Mutations in a minibinder against a Brachyspira alpha-1,2-fucosyltransferase

A tryptophan on a helix of the Brachyspira alpha-1,2-fucosyltransferase lay at the heart of the site studied here, among other aromatic side chains and near the end of the chain. The starting design, a 93-residue minibinder, met this surface mainly with its first two helices. All structures and outcomes below were computed, by predicting each complex and evaluating its interface, and none was measured.

Target sequence: MKEFEKYDIKVGVHIRRGDYKYWNNGKYYYEDEVYNDKIEQFSNLFKDKKILFILFSNEEITLKPKQNYIISKCDWYDDHYLLSLCDYIIGAPSTFTIWVSFIGNVPLMHILSRDDKVDLNSFNVNVDMTPI

Starting binder sequence: NRNEEQMREIVNMFVEFKRLGKDEIYLLSGRRMVQAPIEKARVFLETLRDVLEDDEDLFFEILDDLEDVAIEVLADTDPDKLKRMLELLEEFR

Co-folded model of the target and the binder:
């Protein structure tokens, strides 16, 4: 897409909600503040780069980061394809992002705790469909 | 176990791409699957057969699709892997 050509880095942010509210006592159901924090940490890794954050969720997105962002308007299946075209993915742990990392060769960081630090060595491509 | 659950979720997503006519992500997924290590591809195919036990026509249609993309992706870049992948796919026919 020509809009993406303005940016050096595209980062998919997978916001998983819905059933995660109840699954495992909500362990991976993160508030907007957690996602904003990870977005800010990521942007601080690349001072000289124009970064576009692309937000994906199974619910309505209320997140409003300070950084440049768009919200995907695609259905859940088309989101797989769009995420596979990103340069990086950050998200709650899910089979969805494992699969996208594999099919797109996209470096992926799962947020395992609200206190996680974002750095480049946290991102790994799932090259062989290994479950997390 | 969790590994089996995750593979089944992956296979279900792959089948849904086909059923819903999401051709771009379906073909991309197939192209990547044929590049997986042979033992992972085997588990994927075993799971696919189980998921589609009641839809044998779709199962064989997907095998045909995977055969086509394996040739497309591997014939020039990794012919030894193409041979092993085609042999694997034939085991499921």
């Amino acid at each position: 897409m020509k809009e993406f050509e303005k940016y050096d880095i595209k980062v998919g942010v997978h916001i998983r909600r819905g059933d995660y509210k109840y699954w495992n006592n909500g362990k991976y159901y993160y508030e907007d503040e957690v996602y904003n924090d990870k977005i800010e940490q990521f942007s601080n890794l690349f001072k000289d780069k124009k970064i576009l954050f692309i937000l994906f969720s199974n619910e309505e997105i209320t997140l409003k980061p300070k950084q440049n962002y768009i919200i995907s308007k695609c259905d859940w299946y088309d989101d797989h394809y769009l995420l596979s075209l990103c340069d990086y993915i950050i998200g709650a742990p899910s089979t969805f992002t494992i699969w996208v990392s594999f099919i797109g060769n996209v470096p992926l960081m799962h947020i395992l705790s609200r206190d996680d630090k974002v750095d480049l060595n946290s991102f790994n491509v799932n090259v062989d469909m290994t479950p997390i | 176990n969790r590994n089996e659950e995750q593979m089944r979720e992956i296979v279900n997503m792959f089948v849904e791409f086909k059923r819903l006519g999401k051709d771009e992500i379906y073909l991309l997924s197939g192209r990547r699957m044929v590049q997986a290590p042979i033992e992972k591809a085997r588990v994927f195919l075993e799971t696919l057969r189980d998921v589609l036990e009641d839809d044998e026509d779709l199962f064989f249609e997907i095998l045909d699709d995977l055969e086509d993309v394996a040739i497309e992706v591997l014939a020039d870049t990794d012919p030894d892997k193409l041979k092993r992948m085609l042999e694997l796919l034939e085991e499921f026919r």

Labels such as W99 denote target residues, whereas binder residues are given by position. Each round mutated the reference, meaning the best design up to that point, and was compared with it.

Round 1. Mutating L to T at position 28, R to M at position 32 and F to I at position 44 was predicted to be damaging. The variant could not be placed reliably on the target. In helix 2, the leucine had packed against Y81 and I103, and the arginine had lain on F102 and I103 while hydrogen-bonding to N105. Threonine's shorter reach and methionine's lack of a donor may both have mattered. Position 44 had only grazed W99.

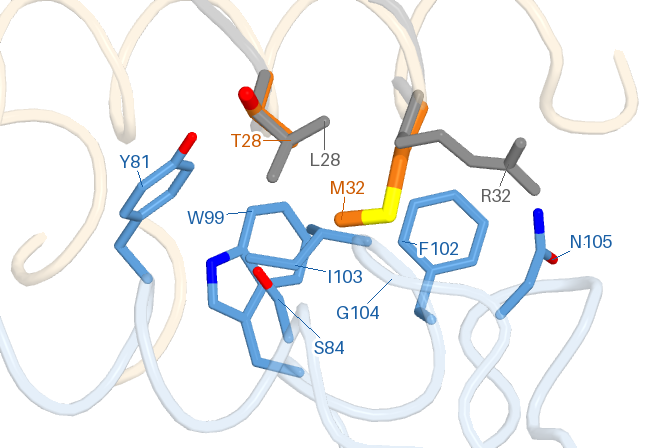
R to M at position 32 and L to T at position 28, overlaid on the reference pose near Y81, F102, I103 and N105, with old side chains gray, new ones orange and target residues blue. Each close-up shows one of several predicted models, with close polar atoms joined by dashes; the text goes by what most predictions agree on, which may be fewer bonds.

Round 2. A variant with I to L at position 10, E to A at position 16 and F to L at position 17 ranked lower. Its binding mode was uncertain. These helix 1 mutations reshaped the side chain against T95 and W99, shortened one against Y77 and removed a ring from Y77 and H80, plausibly loosening the fit.

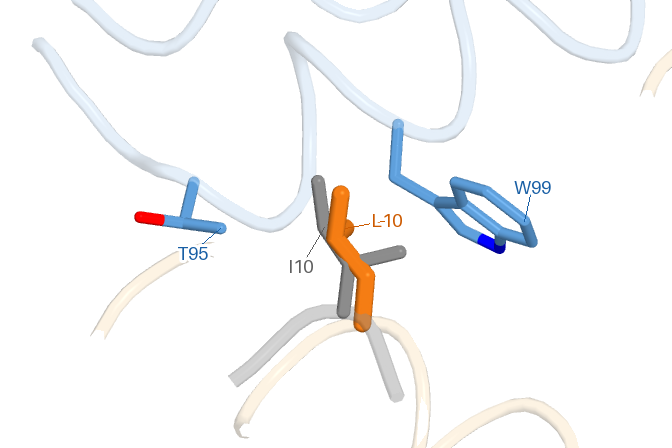
I to L at position 10, beside T95 and W99.

Round 3. Together, M to K at position 13, L to I at position 20 and R to H at position 32 were predicted to be harmful. No dependable pose emerged. The methionine had sat among W76, H80 and W99, where a charge would probably be costly. The leucine had touched Y77, and histidine may have been too short to replace arginine at N105.

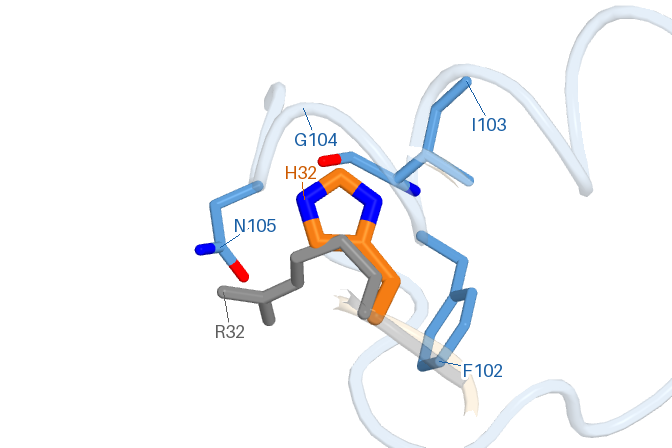
R to H at position 32, overlaid on the reference pose near F102, I103 and N105.

Round 4. With E to L at position 9, M to F at position 13 and E to H at position 16, the design underperformed in silico. The complex was again uncertain. Leucine could not keep the glutamate's hydrogen bond to T95, and a rigid ring may have fitted among W76, H80 and W99 less easily than flexible methionine. The starting design remained the reference.

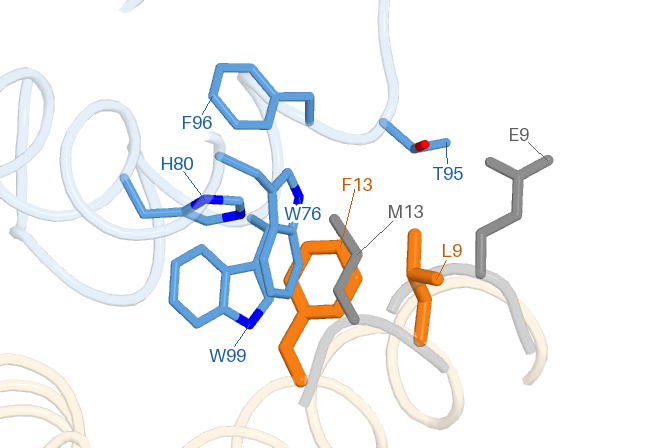
M to F at position 13 and E to L at position 9, with W76, H80, T95 and W99.

Round 5. Mutating F to Y at position 17, K to V at position 40 and R to K at position 42 was predicted to be highly advantageous. The tyrosine retained packing on Y77 and H80, reached W76, and hydrogen-bonded to H80 and W99. Its hydroxyl, suited to the ring nitrogens of those two residues, was the likeliest cause, since position 40 remained marginal and position 42 made no lasting contact. The methionine at position 33 also gained packing on W99 and F102, although position 22 lost salt bridges to D75 and D78. This variant became the reference.

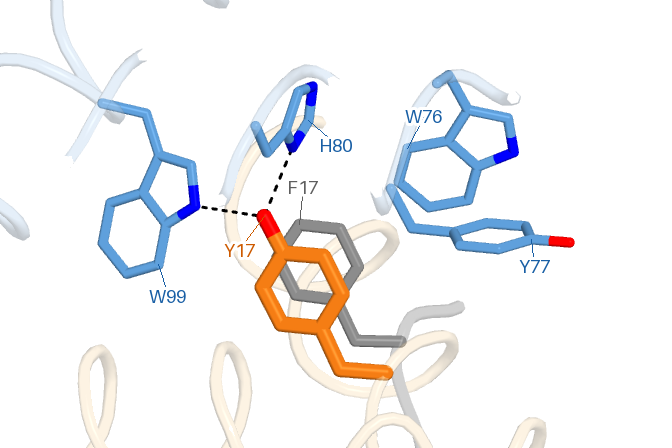
F to Y at position 17, among W76, Y77, H80 and W99.

Round 6. The combination of Q to L at position 6, E to M at position 16 and S to V at position 29 ranked far lower. It had no trustworthy pose. The glutamine had hydrogen-bonded to the backbone of M129 and I132, which a leucine side chain cannot do. The glutamate had rested on W76, and the serine on W99, where branched valine may have been crowded.

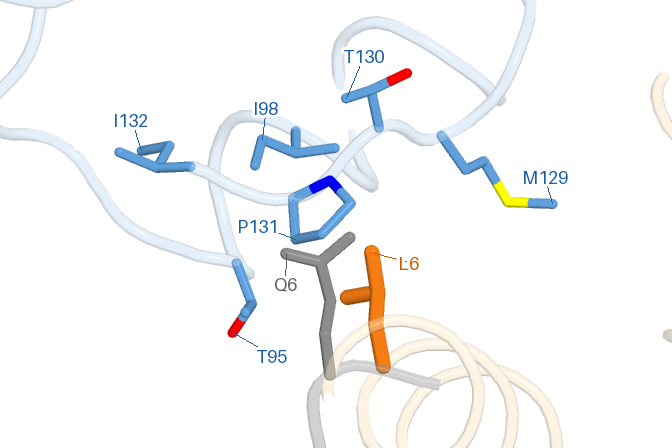
Q to L at position 6, near T95, M129, P131 and I132.

Round 7. Introducing M to P at position 13, K to R at position 22 and V to T at position 40 gave a design predicted to bind much more weakly. Proline touched W76 and H80 but no longer W99, and probably strained helix 1. The new arginine added a hydrogen bond to Y77, but position 32 lost its bond to N105. Position 40 stayed peripheral.

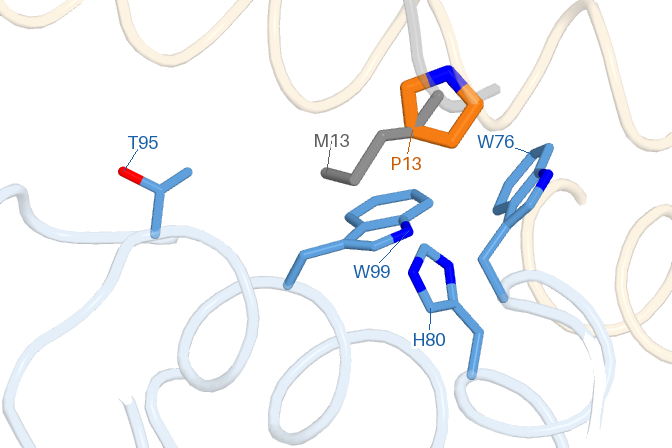
M to P at position 13, with W76, H80 and W99.

Round 8. Y to I at position 17, paired with S to T at position 29, was predicted to be very harmful. Isoleucine kept only the packing on H80, giving up W76, Y77 and both hydrogen bonds. Threonine added contact with I103, apparently too little to compensate.

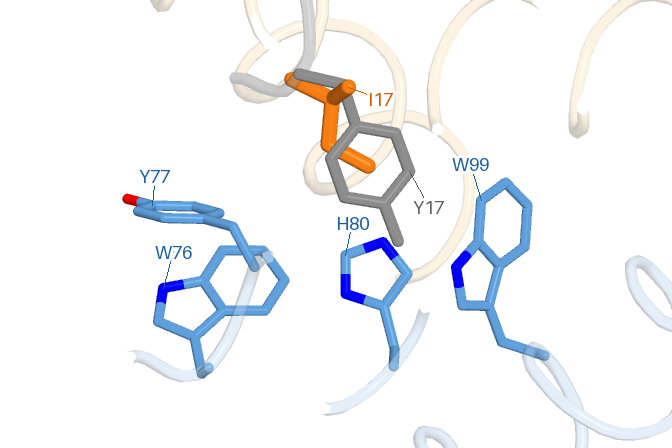
Y to I at position 17, with W76, Y77, H80 and W99.

Round 9. A design carrying N to Q at position 3, Y to F at position 17 and G to A at position 30 underperformed badly in silico. Position 3 still packed on P131, and position 30 still had no stable contact. Phenylalanine kept Y77 and H80 but lost W76 and both hydrogen bonds. This reversal supported a role for the hydroxyl, though the other mutations prevented a clean test.

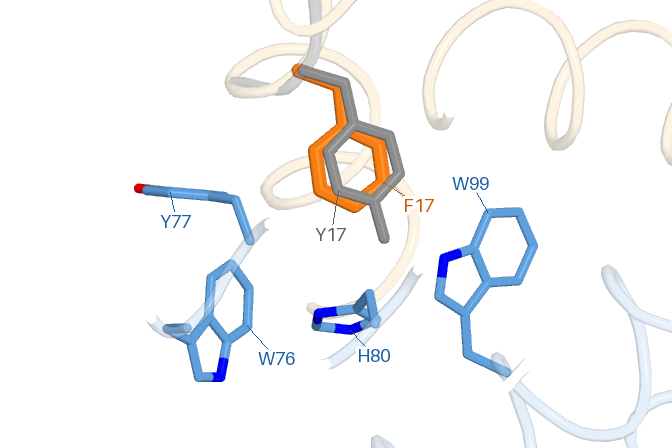
Y to F at position 17, beside W76, Y77, H80 and W99.

Round 10. R to L at position 2, Q to L at position 6 and E to Y at position 16 were jointly predicted to be severely damaging. Position 2 lost its hydrogen bond to T95. Position 6 still touched T95 but lost P131 and its backbone bonds to M129 and I132. The new tyrosine spanned W76 and Y77, yet this extra packing seemingly could not replace the polar anchors of helix 1.

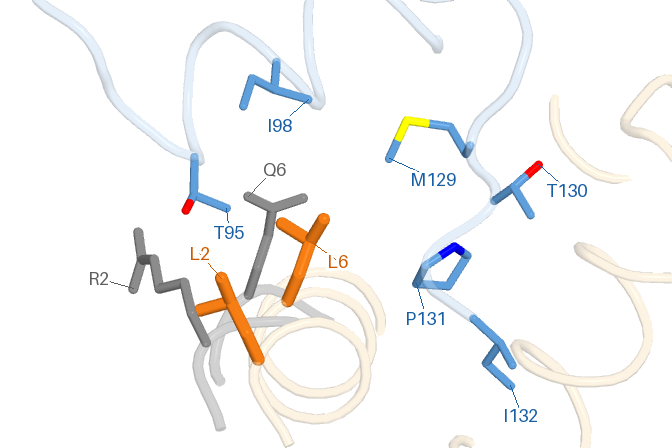
Q to L at position 6 and R to L at position 2, near T95, M129, P131 and I132.

Round 11. After Y to R at position 17 and A to M at position 36, the design ranked much lower. Its placement was unreliable. Arginine can donate hydrogen bonds, but it probably matched the aromatic cluster less well than tyrosine. Methionine also added bulk where a small loop residue had touched F102. The round 5 design remained the reference.

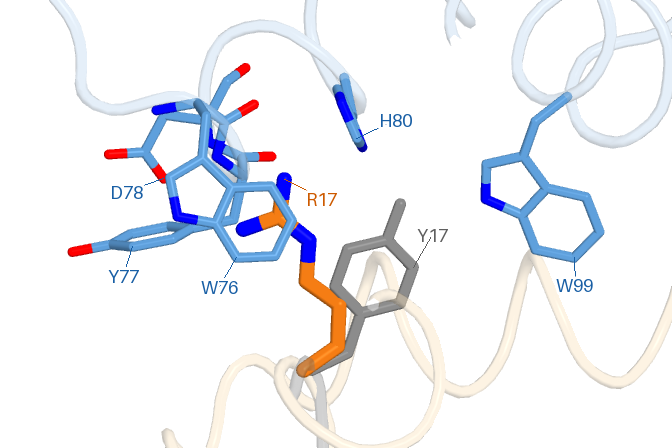
Y to R at position 17, overlaid on the reference pose among W76, Y77, H80 and W99.

Round 12. Mutating E to R at position 24, L to R at position 28 and R to K at position 84 was predicted to be helpful. Position 28 kept its packing on Y81, added I103, and hydrogen-bonded to the side chain and backbone of S84. Arginine's long stem and polar tip seemed to suit this border between nonpolar and polar surface. Position 24 still packed on Y81, and binder position 84, in helix 5, had no persistent contact. All three mutations were carried forward.

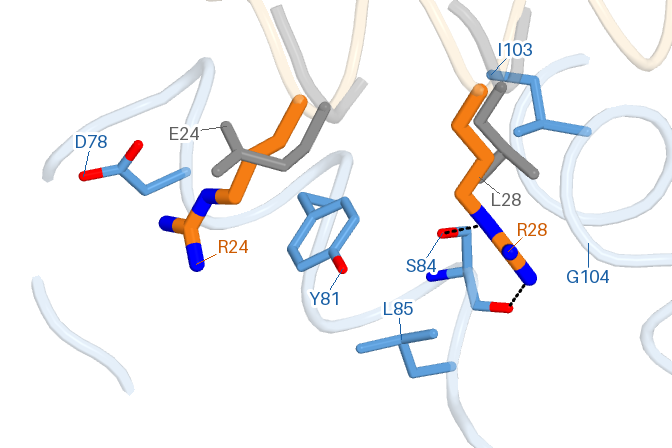
L to R at position 28 and E to R at position 24, near D78, Y81, S84 and I103.

Round 13. The variant with R to L at position 28, R to P at position 32 and F to Y at position 44 ranked far below the reference. No credible pose was obtained. The lost arginines had hydrogen-bonded to S84, N105 and the F102 backbone, and proline probably also disturbed helix 2. Position 44 had scarcely reached W99.

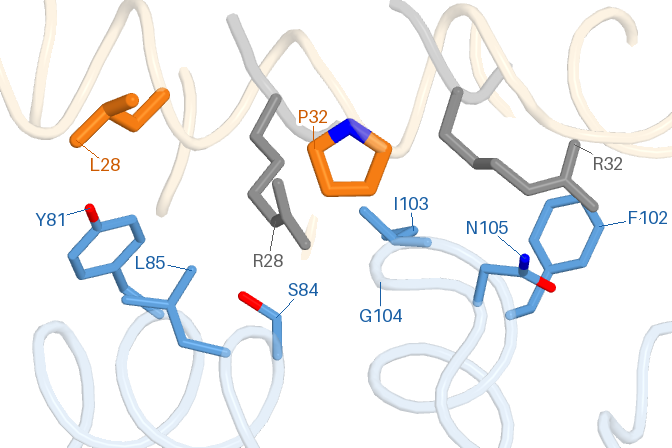
R to P at position 32 and R to L at position 28, with Y81, S84, F102 and N105.

Round 14. E to L at position 16, R to N at position 28 and R to V at position 32 were together predicted to be very harmful. The binding mode was unresolved. Asparagine, though polar, was probably too short to cover Y81 and reach S84, and valine had no side-chain donor for F102 or N105. The glutamate had packed on Y77.

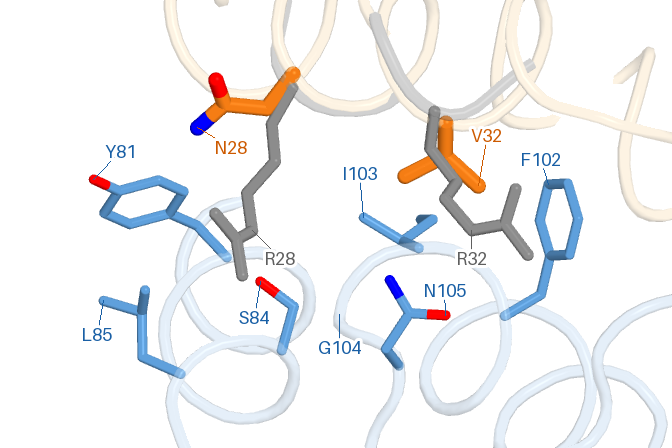
R to V at position 32 and R to N at position 28, overlaid on the reference pose near Y81, S84, F102 and N105.

Round 15. With R to K at position 2 and I to N at position 10, the design underperformed severely in silico. It could not be positioned with confidence. Position 2 had little contact in this reference, so the likelier cause was putting a polar amide where isoleucine had packed against T95, W99 and M129.

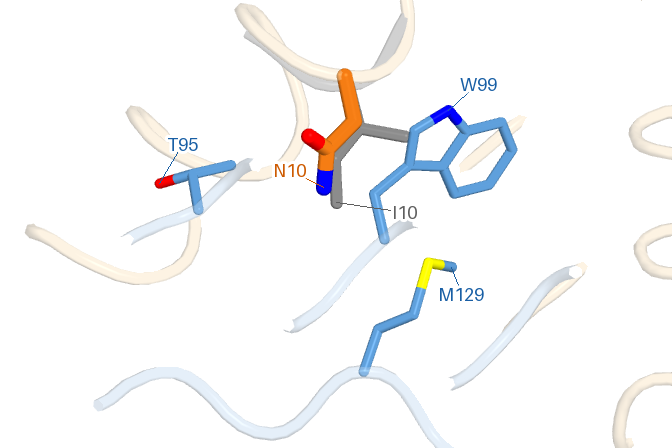
I to N at position 10, overlaid on the reference pose beside T95, W99 and M129.

Round 16. Two loop mutations, K to N at position 22 and P to K at position 37, were predicted to be advantageous. Asparagine stayed against Y77 and exchanged a salt bridge with D75 for a hydrogen bond to D78. Proline had only brushed V127, whereas lysine packed on D128 and formed a salt bridge with it. Either new pairing with an aspartate could have contributed, and both mutations were kept.

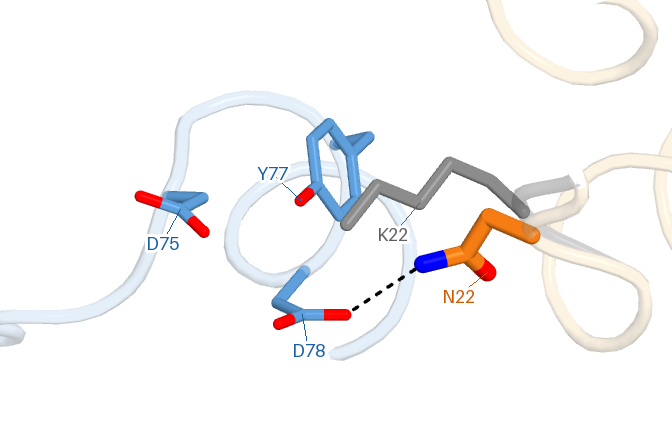
K to N at position 22, with D75, Y77 and D78.

The round 16 design, which combined the mutations of rounds 5, 12 and 16, was the best overall. It ranked far higher than the start and had a confidently predicted interface.

Final binder sequence: NRNEEQMREIVNMFVEYKRLGNDRIYLRSGRRMVQAKIEVAKVFLETLRDVLEDDEDLFFEILDDLEDVAIEVLADTDPDKLKKMLELLEEFR

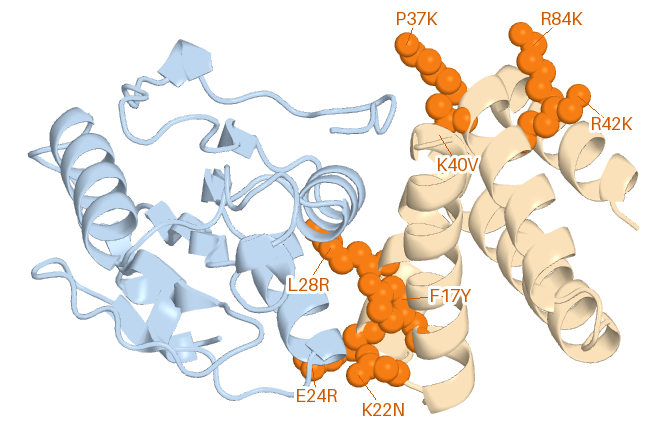
The final complex, with the target pale blue, the binder pale orange and side chains that differ from the start as orange spheres.

The predictions favored a binder that covered the aromatic center and made polar contacts around it, although mutations always came in groups and individual roles were inferred. At the center, they favored isoleucine at position 10 and methionine at position 13 against W99, with tyrosine at position 17 to pack among the rings and bond to H80 and W99. Long arginines at positions 28 and 32 combined packing on Y81, F102 and I103 with bonds to S84 and N105. At the rim, the preferred design had hydrogen-bonding side chains at positions 6, 9 and 22 for the M129 backbone, T95 and D78, and positive charges at positions 24 and 37 for D78 and D128. The predictions argued against proline within the contact helices, polar or charged residues at positions 10 and 13, loss of the tyrosine, shorter side chains at positions 28 and 32, and trading hydrogen bonds at the rim for purely nonpolar packing.